# Reading the interface of a minibinder against dUTPase

The starting design is a helical minibinder of 90 residues, modelled against dUTPase from Liquorilactobacillus. Its third and fourth helices lie across helices of the target, with further contacts from its first helix and a loop.

Target sequence: MLSLVQQAQLAQSKAQGEIDPQKRLPQEYAELQQKLAALFANLKQTDATTTFRAYQATLAAFLTIALNYKWGYQLLIDQKLEKKLNQQQLKVSTEQVYLTLVELLSRSYQEKNQAAFVHAWHIFIKFGLTDLKINFTKILSQLA

Starting binder: SNELTEEEYEEASDLMIIFGNDLGKLAEKYDTPEINYKMAKYMIYRLIKFYRETSSPGAKLYALAAIEMLVQFFEFPEKEVKAFEKELNQ

In silico complex, binder last:
């Protein structure tokens, strides 16, 4: 299976063959918002397998935007960063995590703000690591 | 290099814990269902303003999608949804 980066690269290549990448950004952000809402709305009622798949879909939506903007390098999570993100659980409700992601992504889109996007990405990864206990090795192997 | 420095790494970690700016500060003090609902409503009105001020069809699509997801996630009642729709058409 292709790596997560390779999967995002294939999706971007396909999109570039059909339309101007910059014109896809509003749709890509709308899709990310939909994936986030679906993931967060069903956390308490959804089994681990369905949650894992929703997390994967949302992660792929993040990467689709990053590759469109050519920010893919800024989203790399090395072992040092992963360790730091995994040290402390978020001390806020899931509703606040969702609101923060929506706010950061709104800034990202409206202001073309790379720092806001990367911030949202780090919160999303941390939420997966500390709150959802996502095994990212498993995600990468299933997407590769 | 494009890698995070140790200082940037610590700053990013701190921002994730506190949500960074004004929203993060509110979360620390006001993380309750009532306040979260009010914050969502505030964000919806900011998105309505963005919707009305942009001439870009794509930006309008984004704003409507973001509003719809907030409305759905926080389960805004029909009365408030109609108020949002009224504001969108001004």

All structures and outcomes here are computed predictions, untested by experiment. Each mutant is built on the current lead, initially the starting design, and compared with it. Substitutions carry forward only when a mutant takes the lead, and always refer to the binder.

## Mutant 1

What follows from changing asparagine 2 to histidine, aspartate 31 to threonine, tyrosine 62 to glutamine and alanine 66 to glycine? Asp31 hydrogen-bonds to target Ser93, and Tyr62 rests against target Tyr29 and Tyr109.

By the model, binding becomes far less likely. No reliable pose emerges, but losing both a carboxylate and an aromatic ring may loosen two separate patches.

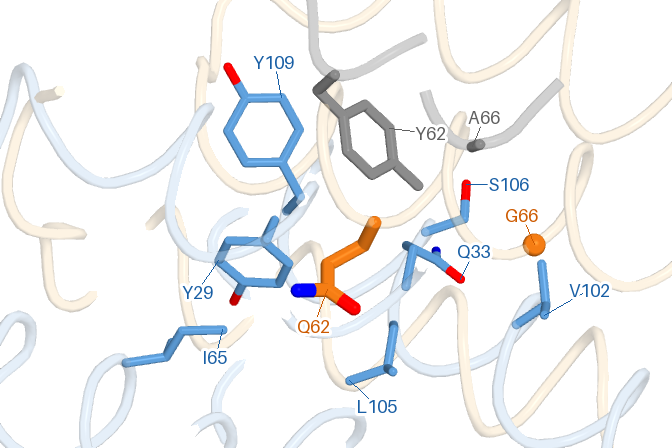
Tyrosine 62 to glutamine and alanine 66 to glycine are overlaid on the lead's pose near target Tyr29, Gln33 and Tyr109, with old side chains gray, new ones orange and target residues blue. Throughout, dashed lines are the polar contacts of just the one model drawn; the text goes by what most predictions agree on, which may be fewer bonds.

## Mutant 2

How does the binder take asparagine 2 to glutamate, leucine 61 to phenylalanine and phenylalanine 74 to tyrosine? Leu61 grazes target Gln27, while Phe74 meets target Glu95, Tyr98 and Leu99.

The model finds it far less likely to bind and cannot place it confidently. A hydroxyl at position 74 may be costly to bury, or the ring at 61 may crowd the interface.

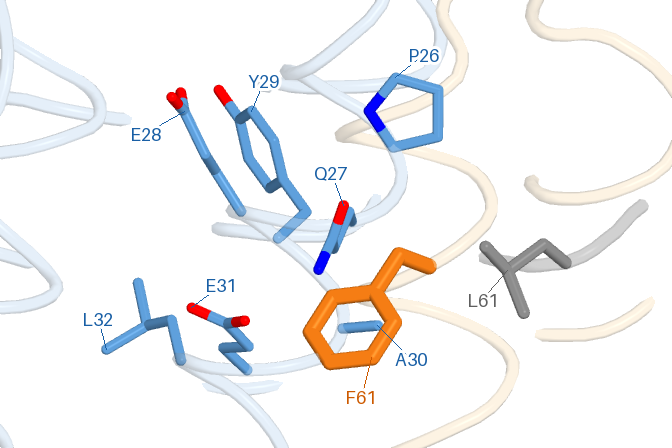
Leucine 61 to phenylalanine is overlaid on the lead's pose near target Gln27 and Ala30.

## Mutant 3

What about asparagine 2 to aspartate, methionine 16 to phenylalanine, asparagine 36 to serine and methionine 69 to glutamate? Met16 lies against the target around Ile123, Asn36 hydrogen-bonds to target Ser93, and Met69 covers target Gln33, Gln34 and Ala37.

Predicted binding is much less likely, with no dependable pose. Serine may be too short to keep the hydrogen bond, and glutamate may bury an unpaired charge.

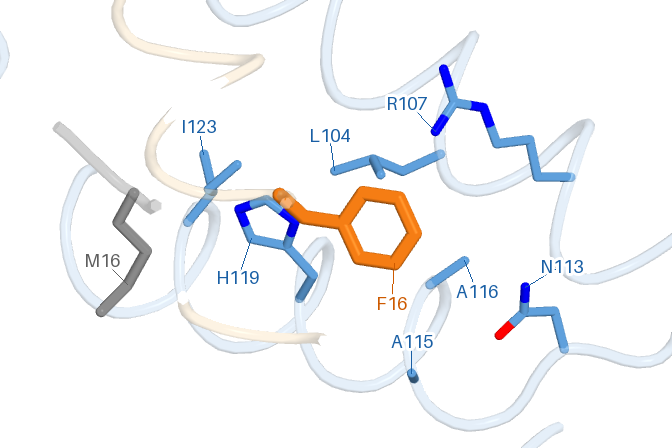
Methionine 16 to phenylalanine is overlaid on the lead's pose near target His119 and Ile123.

## Mutant 4

What comes of methionine 16 to phenylalanine, glycine 20 to isoleucine, asparagine 36 to threonine and phenylalanine 50 to leucine? Met16 and Asn36 sit as before, Gly20 has no regular partner, and Phe50 touches target Tyr109 and Gln110.

The modelled chance of binding drops steeply. The pose is uncertain, though threonine plausibly cannot reproduce the hydrogen bonding of asparagine's amide.

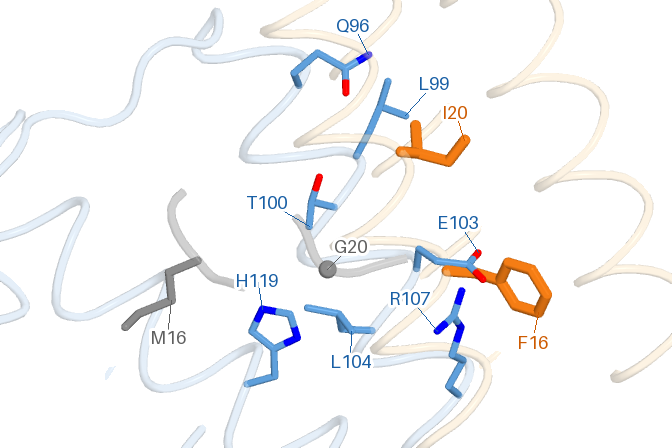
Methionine 16 to phenylalanine and glycine 20 to isoleucine are overlaid on the lead's pose near target Leu99, Thr100 and Glu103.

## Mutant 5

What is the effect of glutamate 10 to phenylalanine, methionine 43 to alanine and arginine 46 to phenylalanine? Met43 contacts target Leu99, Val102 and Glu103, and Arg46 forms a salt bridge with that glutamate.

This mutant is less likely to bind, by the model, and has no clear placement. The cost may come from reduced nonpolar contact and a missing charge pair.

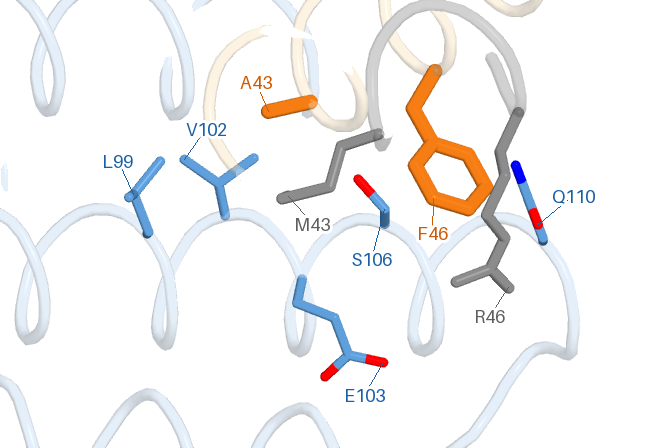
Methionine 43 to alanine and arginine 46 to phenylalanine appear with target Leu99, Val102 and Glu103.

## Mutant 6

How do aspartate 31 to serine, asparagine 36 to serine, alanine 40 to valine and phenylalanine 50 to tyrosine fare? Asp31 and Asn36 share target Ser93, Ala40 brushes target Leu99, and Phe50 meets target Tyr109 and Gln110.

Together they make binding far less likely in the model. No trustworthy pose remains, perhaps because both partners of target Ser93 are shortened at once.

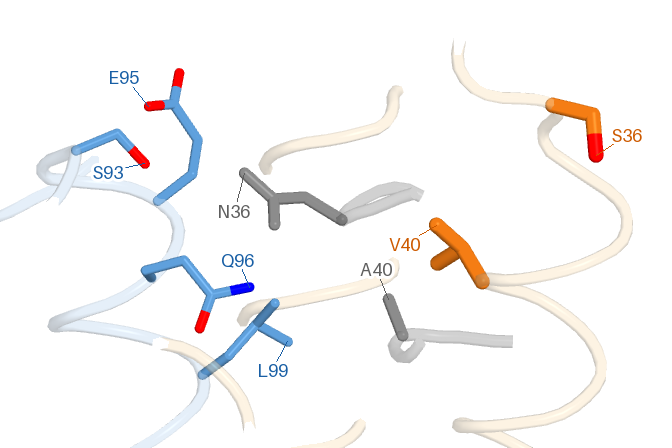
Asparagine 36 to serine and alanine 40 to valine are overlaid on the lead's pose near target Ser93 and Leu99.

## Mutant 7

What happens with serine 13 to phenylalanine, asparagine 36 to leucine, alanine 59 to leucine and leucine 70 to methionine? Asn36 bonds to target Ser93, Ala59's backbone hydrogen-bonds to target Tyr109, and Leu70 touches target Val102.

Binding is predicted to be far less likely, and the pose is unresolved. Leucine's side chain cannot form hydrogen bonds, making position 36 a reasonable suspect.

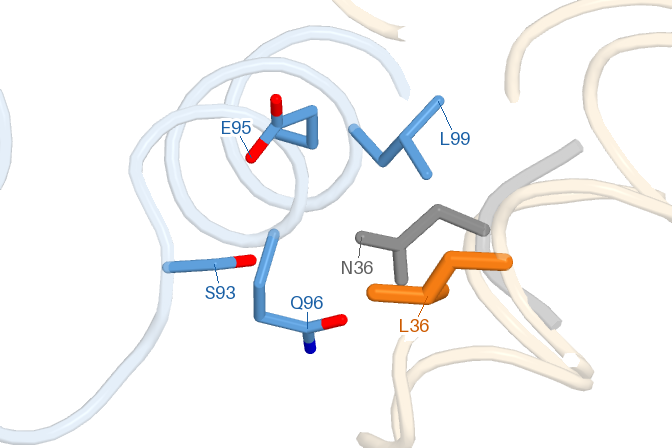
Asparagine 36 to leucine appears with target Ser93, Glu95 and Leu99.

## Mutant 8

Where do asparagine 36 to threonine, methionine 43 to leucine and arginine 46 to leucine leave the design? These third-helix residues contact the target from Ser93 to Glu103.

It is much less likely to bind, by the model, so the starting design remains the current lead. There is no firm pose, but losing polar links at both ends of this stretch could be responsible.

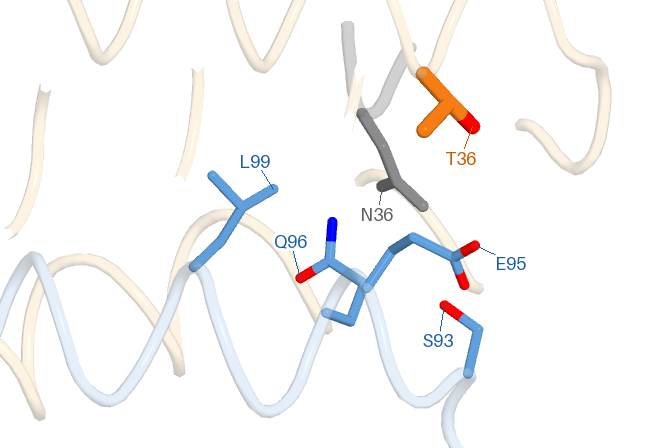
Asparagine 36 to threonine is overlaid on the lead's pose near target Ser93 and Gln96.

## Mutant 9

What follows from asparagine 2 to leucine, glycine 58 to aspartate and methionine 69 to glycine? Asn2 has no lasting contact, Gly58 skims target Pro26 and Tyr109, and Met69 covers target Gln33, Gln34 and Ala37.

The model rates this mutant far more likely to bind, and it becomes the current lead. Asp58 rests against target Pro26 and Gln27, Gly69 makes only slight contact, and Leu2 stays free. Binder Leu61 and Tyr62 reach target Ala30, and Tyr62 gains a hydrogen bond to target Gln33, while some contacts lapse, including binder Met43 with target Glu103. Removing methionine's bulk may let the fourth helix settle as aspartate adds contact, though neither effect is isolated.

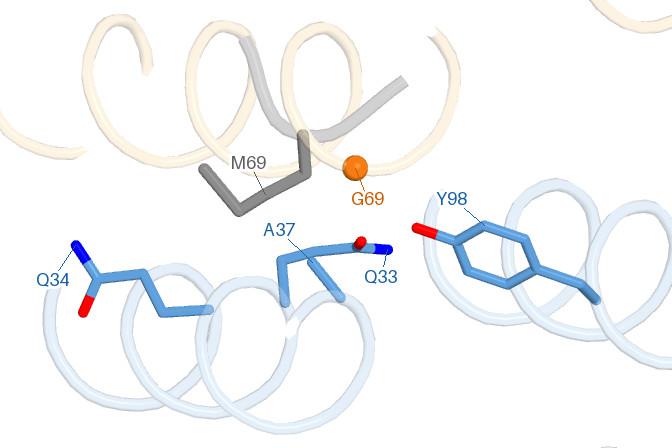
Methionine 69 to glycine appears with target Gln33, Gln34, Ala37 and Tyr98.

## Mutant 10

What about glutamate 11 to glutamine, aspartate 58 to tyrosine, glutamine 72 to methionine and phenylalanine 73 to alanine? Asp58 meets target Pro26 and Gln27, Gln72 touches target Ala41, and Phe73 nestles among target Phe40, Lys44, Thr94, Glu95 and Tyr98.

The predicted likelihood of binding falls sharply. Ala73 retains only target Tyr98, and binder Glu75 loses its salt bridge to target Lys44. Tyr58 meets target Lys23 and Pro26, and Met72 meets target Ala37. Vacating the phenylalanine's pocket is a likely cause.

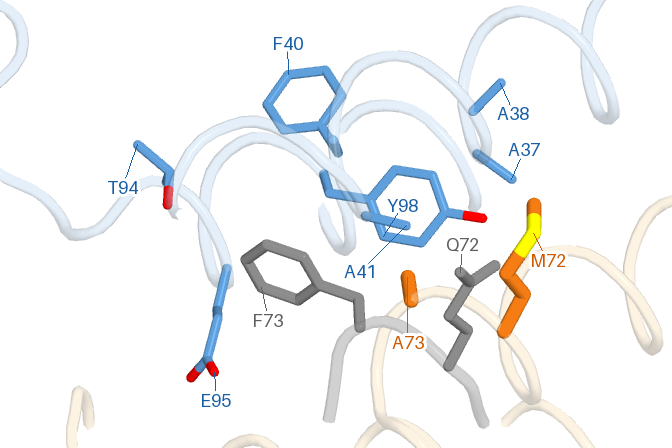
Phenylalanine 73 to alanine and glutamine 72 to methionine appear with target Ala37, Phe40 and Tyr98.

## Mutant 11

How does the binder respond to glutamate 11 to aspartate, alanine 12 to arginine and alanine 27 to methionine? Only Ala27 has a consistent partner, target Val92.

By the model it is about as likely to bind, and the current lead stays. Met27 still touches that valine and the other two remain unengaged, while binder Ala65 loses target Gln34. These positions seem to have room for variation.

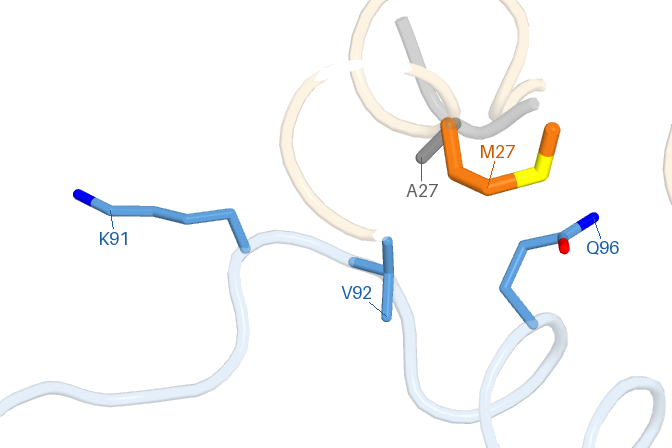
Alanine 27 to methionine appears with target Lys91, Val92 and Gln96.

## Mutant 12

What comes of aspartate 31 to glycine, arginine 46 to glutamate, phenylalanine 50 to tyrosine and phenylalanine 74 to isoleucine? Their target partners include Ser93, Glu103, Gln110 and Leu99, respectively.

Binding becomes far less likely in the model, with no convincing pose. Glycine has no side chain to hydrogen-bond with, and the new glutamate probably repels target Glu103.

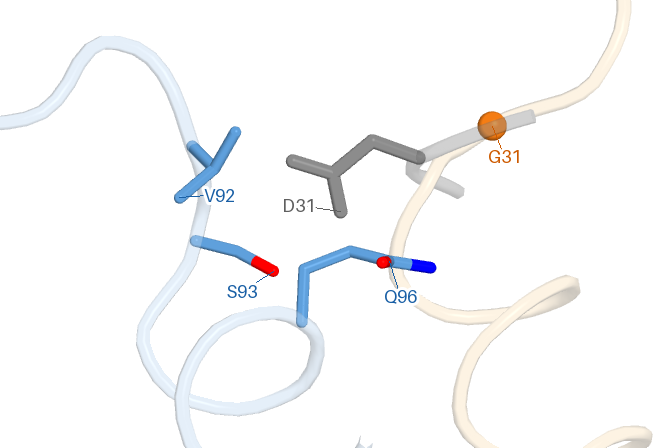
Aspartate 31 to glycine is overlaid on the lead's pose near target Val92, Ser93 and Gln96.

## Mutant 13

What is the effect of aspartate 31 to glutamate, arginine 52 to lysine and aspartate 58 to asparagine? Asp31 bonds to both the backbone and side chain of target Ser93, Arg52 has no stable contact, and Asp58 touches target Pro26 and Gln27.

The model judges binding far less likely. Glu31 lies against target Val92 and Gln96 without the serine bonds, and Asn58 keeps only target Pro26, although binder Met43 regains target Glu103. Since glutamate preserves the charge, the lost bonds suggest that length matters at position 31.

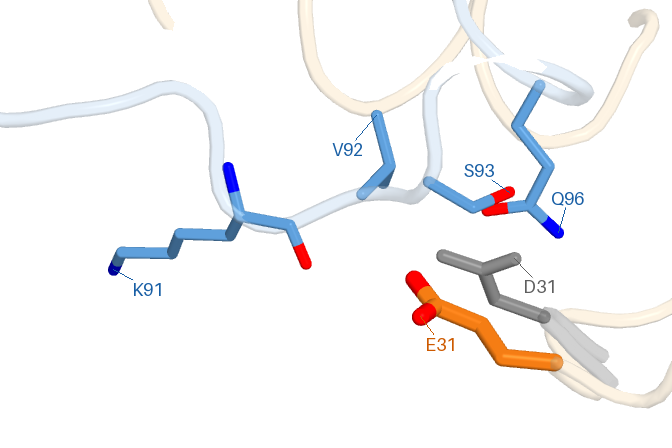
Aspartate 31 to glutamate appears with target Val92, Ser93 and Gln96.

## Mutant 14

How do isoleucine 17 to glycine, alanine 59 to isoleucine, leucine 70 to phenylalanine and glutamine 72 to alanine fare? Ile17 has no regular partner, Ala59 touches target Tyr109, Leu70 meets target Tyr98 and Val102, and Gln72 meets target Ala41.

This mutant is more likely to bind, by the model, and takes over as the current lead. Ile59 adds target Pro26 and Phe70 adds target Leu99, while Gly17 and Ala72 only graze the target. Binder Met43 regains target Glu103, and binder Tyr62 loses target Tyr109. Fuller nonpolar packing may explain the gain, but the credit belongs to the set.

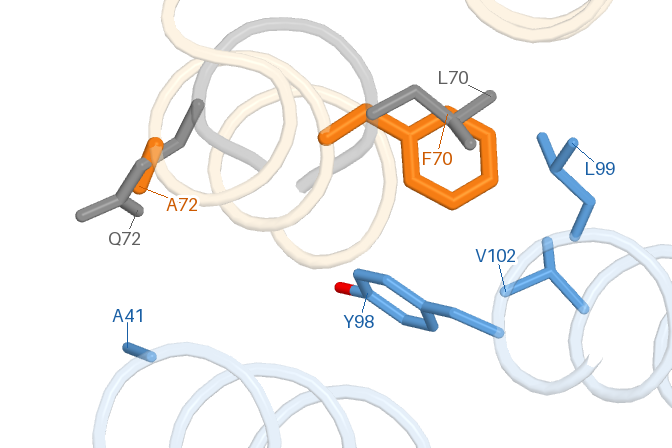
Leucine 70 to phenylalanine and glutamine 72 to alanine appear with target Ala41, Tyr98, Leu99 and Val102.

## Mutant 15

What happens with proline 33 to histidine, aspartate 58 to glutamine, glycine 69 to alanine and phenylalanine 73 to tyrosine? Pro33 brushes target Glu95, Asp58 meets target Pro26 and Gln27, Gly69 skims target Ala37 and Tyr98, and Phe73 occupies the pocket beside target Phe40.

The computed chance of binding is far lower, and placement is unreliable. The surface facing positions 69 and 73 may lack room for an added methyl or hydroxyl.

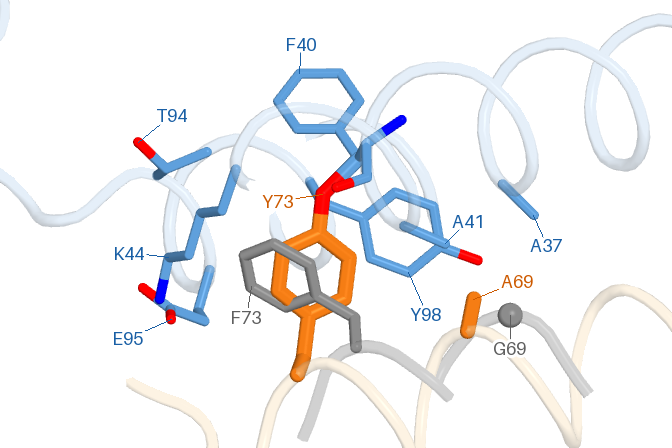
Phenylalanine 73 to tyrosine and glycine 69 to alanine appear with target Ala37, Phe40 and Tyr98.

## Mutant 16

Where do aspartate 22 to tyrosine, aspartate 31 to leucine and threonine 32 to arginine take the design? Asp22 has no lasting contact, Asp31 holds target Ser93, and Thr32 lightly touches target Glu95.

It is far less likely to bind, according to the model, and finds no settled pose. Leucine resembles aspartate in shape but lacks its oxygens, so the serine bonds are presumably lost.

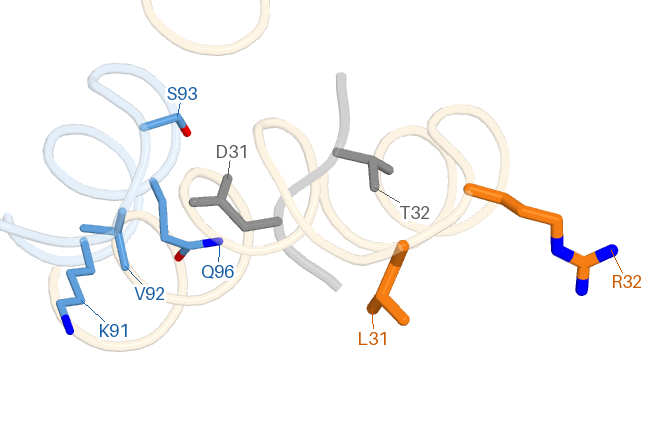
Aspartate 31 to leucine and threonine 32 to arginine are overlaid on the lead's pose near target Val92 and Ser93.

## Mutant 17

What follows from methionine 16 to leucine, phenylalanine 19 to isoleucine and asparagine 89 to tyrosine? In the current lead, Met16 rests on target Leu99 and Glu103, Phe19 grazes target Thr100 and His119, and Asn89 is unengaged.

Modelled binding becomes much less likely. The binder shifts, Leu16 only brushes target Gln96 and Thr100, Ile19 skims target His119, and binder Asn36 loses a hydrogen bond to target Glu95. The branched replacements may fit this surface poorly.

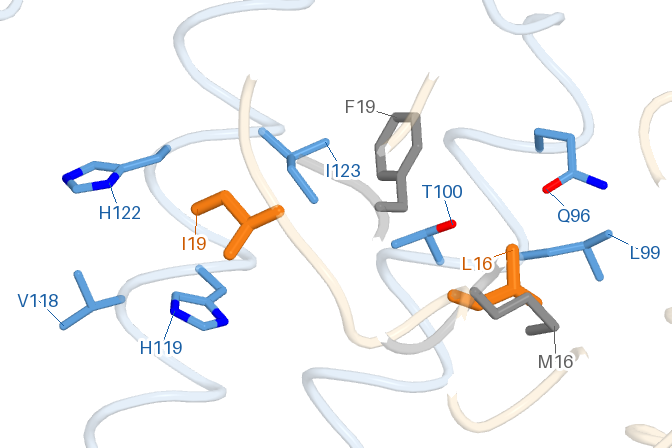
Methionine 16 to leucine and phenylalanine 19 to isoleucine appear with target Gln96, Leu99, Thr100 and His119.

## What this target wants from a binder

The best design overall is mutant 14, which the model finds far more likely to bind than the start. It carries Leu2, Asp58 and Gly69 from mutant 9, plus Gly17, Ile59, Phe70 and Ala72.

Final binder: SLELTEEEYEEASDLMGIFGNDLGKLAEKYDTPEINYKMAKYMIYRLIKFYRETSSPDIKLYALAAIEGFVAFFEFPEKEVKAFEKELNQ

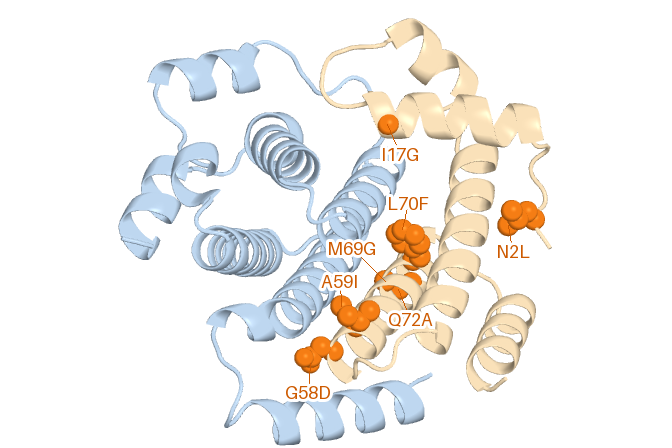
The final complex shows the target in pale blue and the binder in pale orange, with side chains that differ from the start as orange spheres.

Because substitutions come in groups, preferences at single positions are inferences. For polar contacts, the predictions favor a short carboxylate at binder position 31 and an amide at 36, both hydrogen-bonded to target Ser93, and a positive Arg46 opposite target Glu103. Binder Tyr62 supplies a ring and hydrogen bonds to target Gln33 and Ser106, while binder Glu75 pairs with target Lys44.

For packing, they favor flexible methionines at binder positions 16 and 43 against target Leu99 and Glu103, and phenylalanines at 70, 73 and 74 across target Phe40, Tyr98, Leu99 and Val102. Binder Phe50 covers target Gln110, binder Asp58 and Ile59 flank target Pro26, and glycine at 69 appears to leave the helix room to settle.

The predictions argue against replacing binder Asp31 or Asn36, even conservatively, removing the charge at 46, adding bulk at 69, or trading the interface phenylalanines for tyrosine or smaller side chains.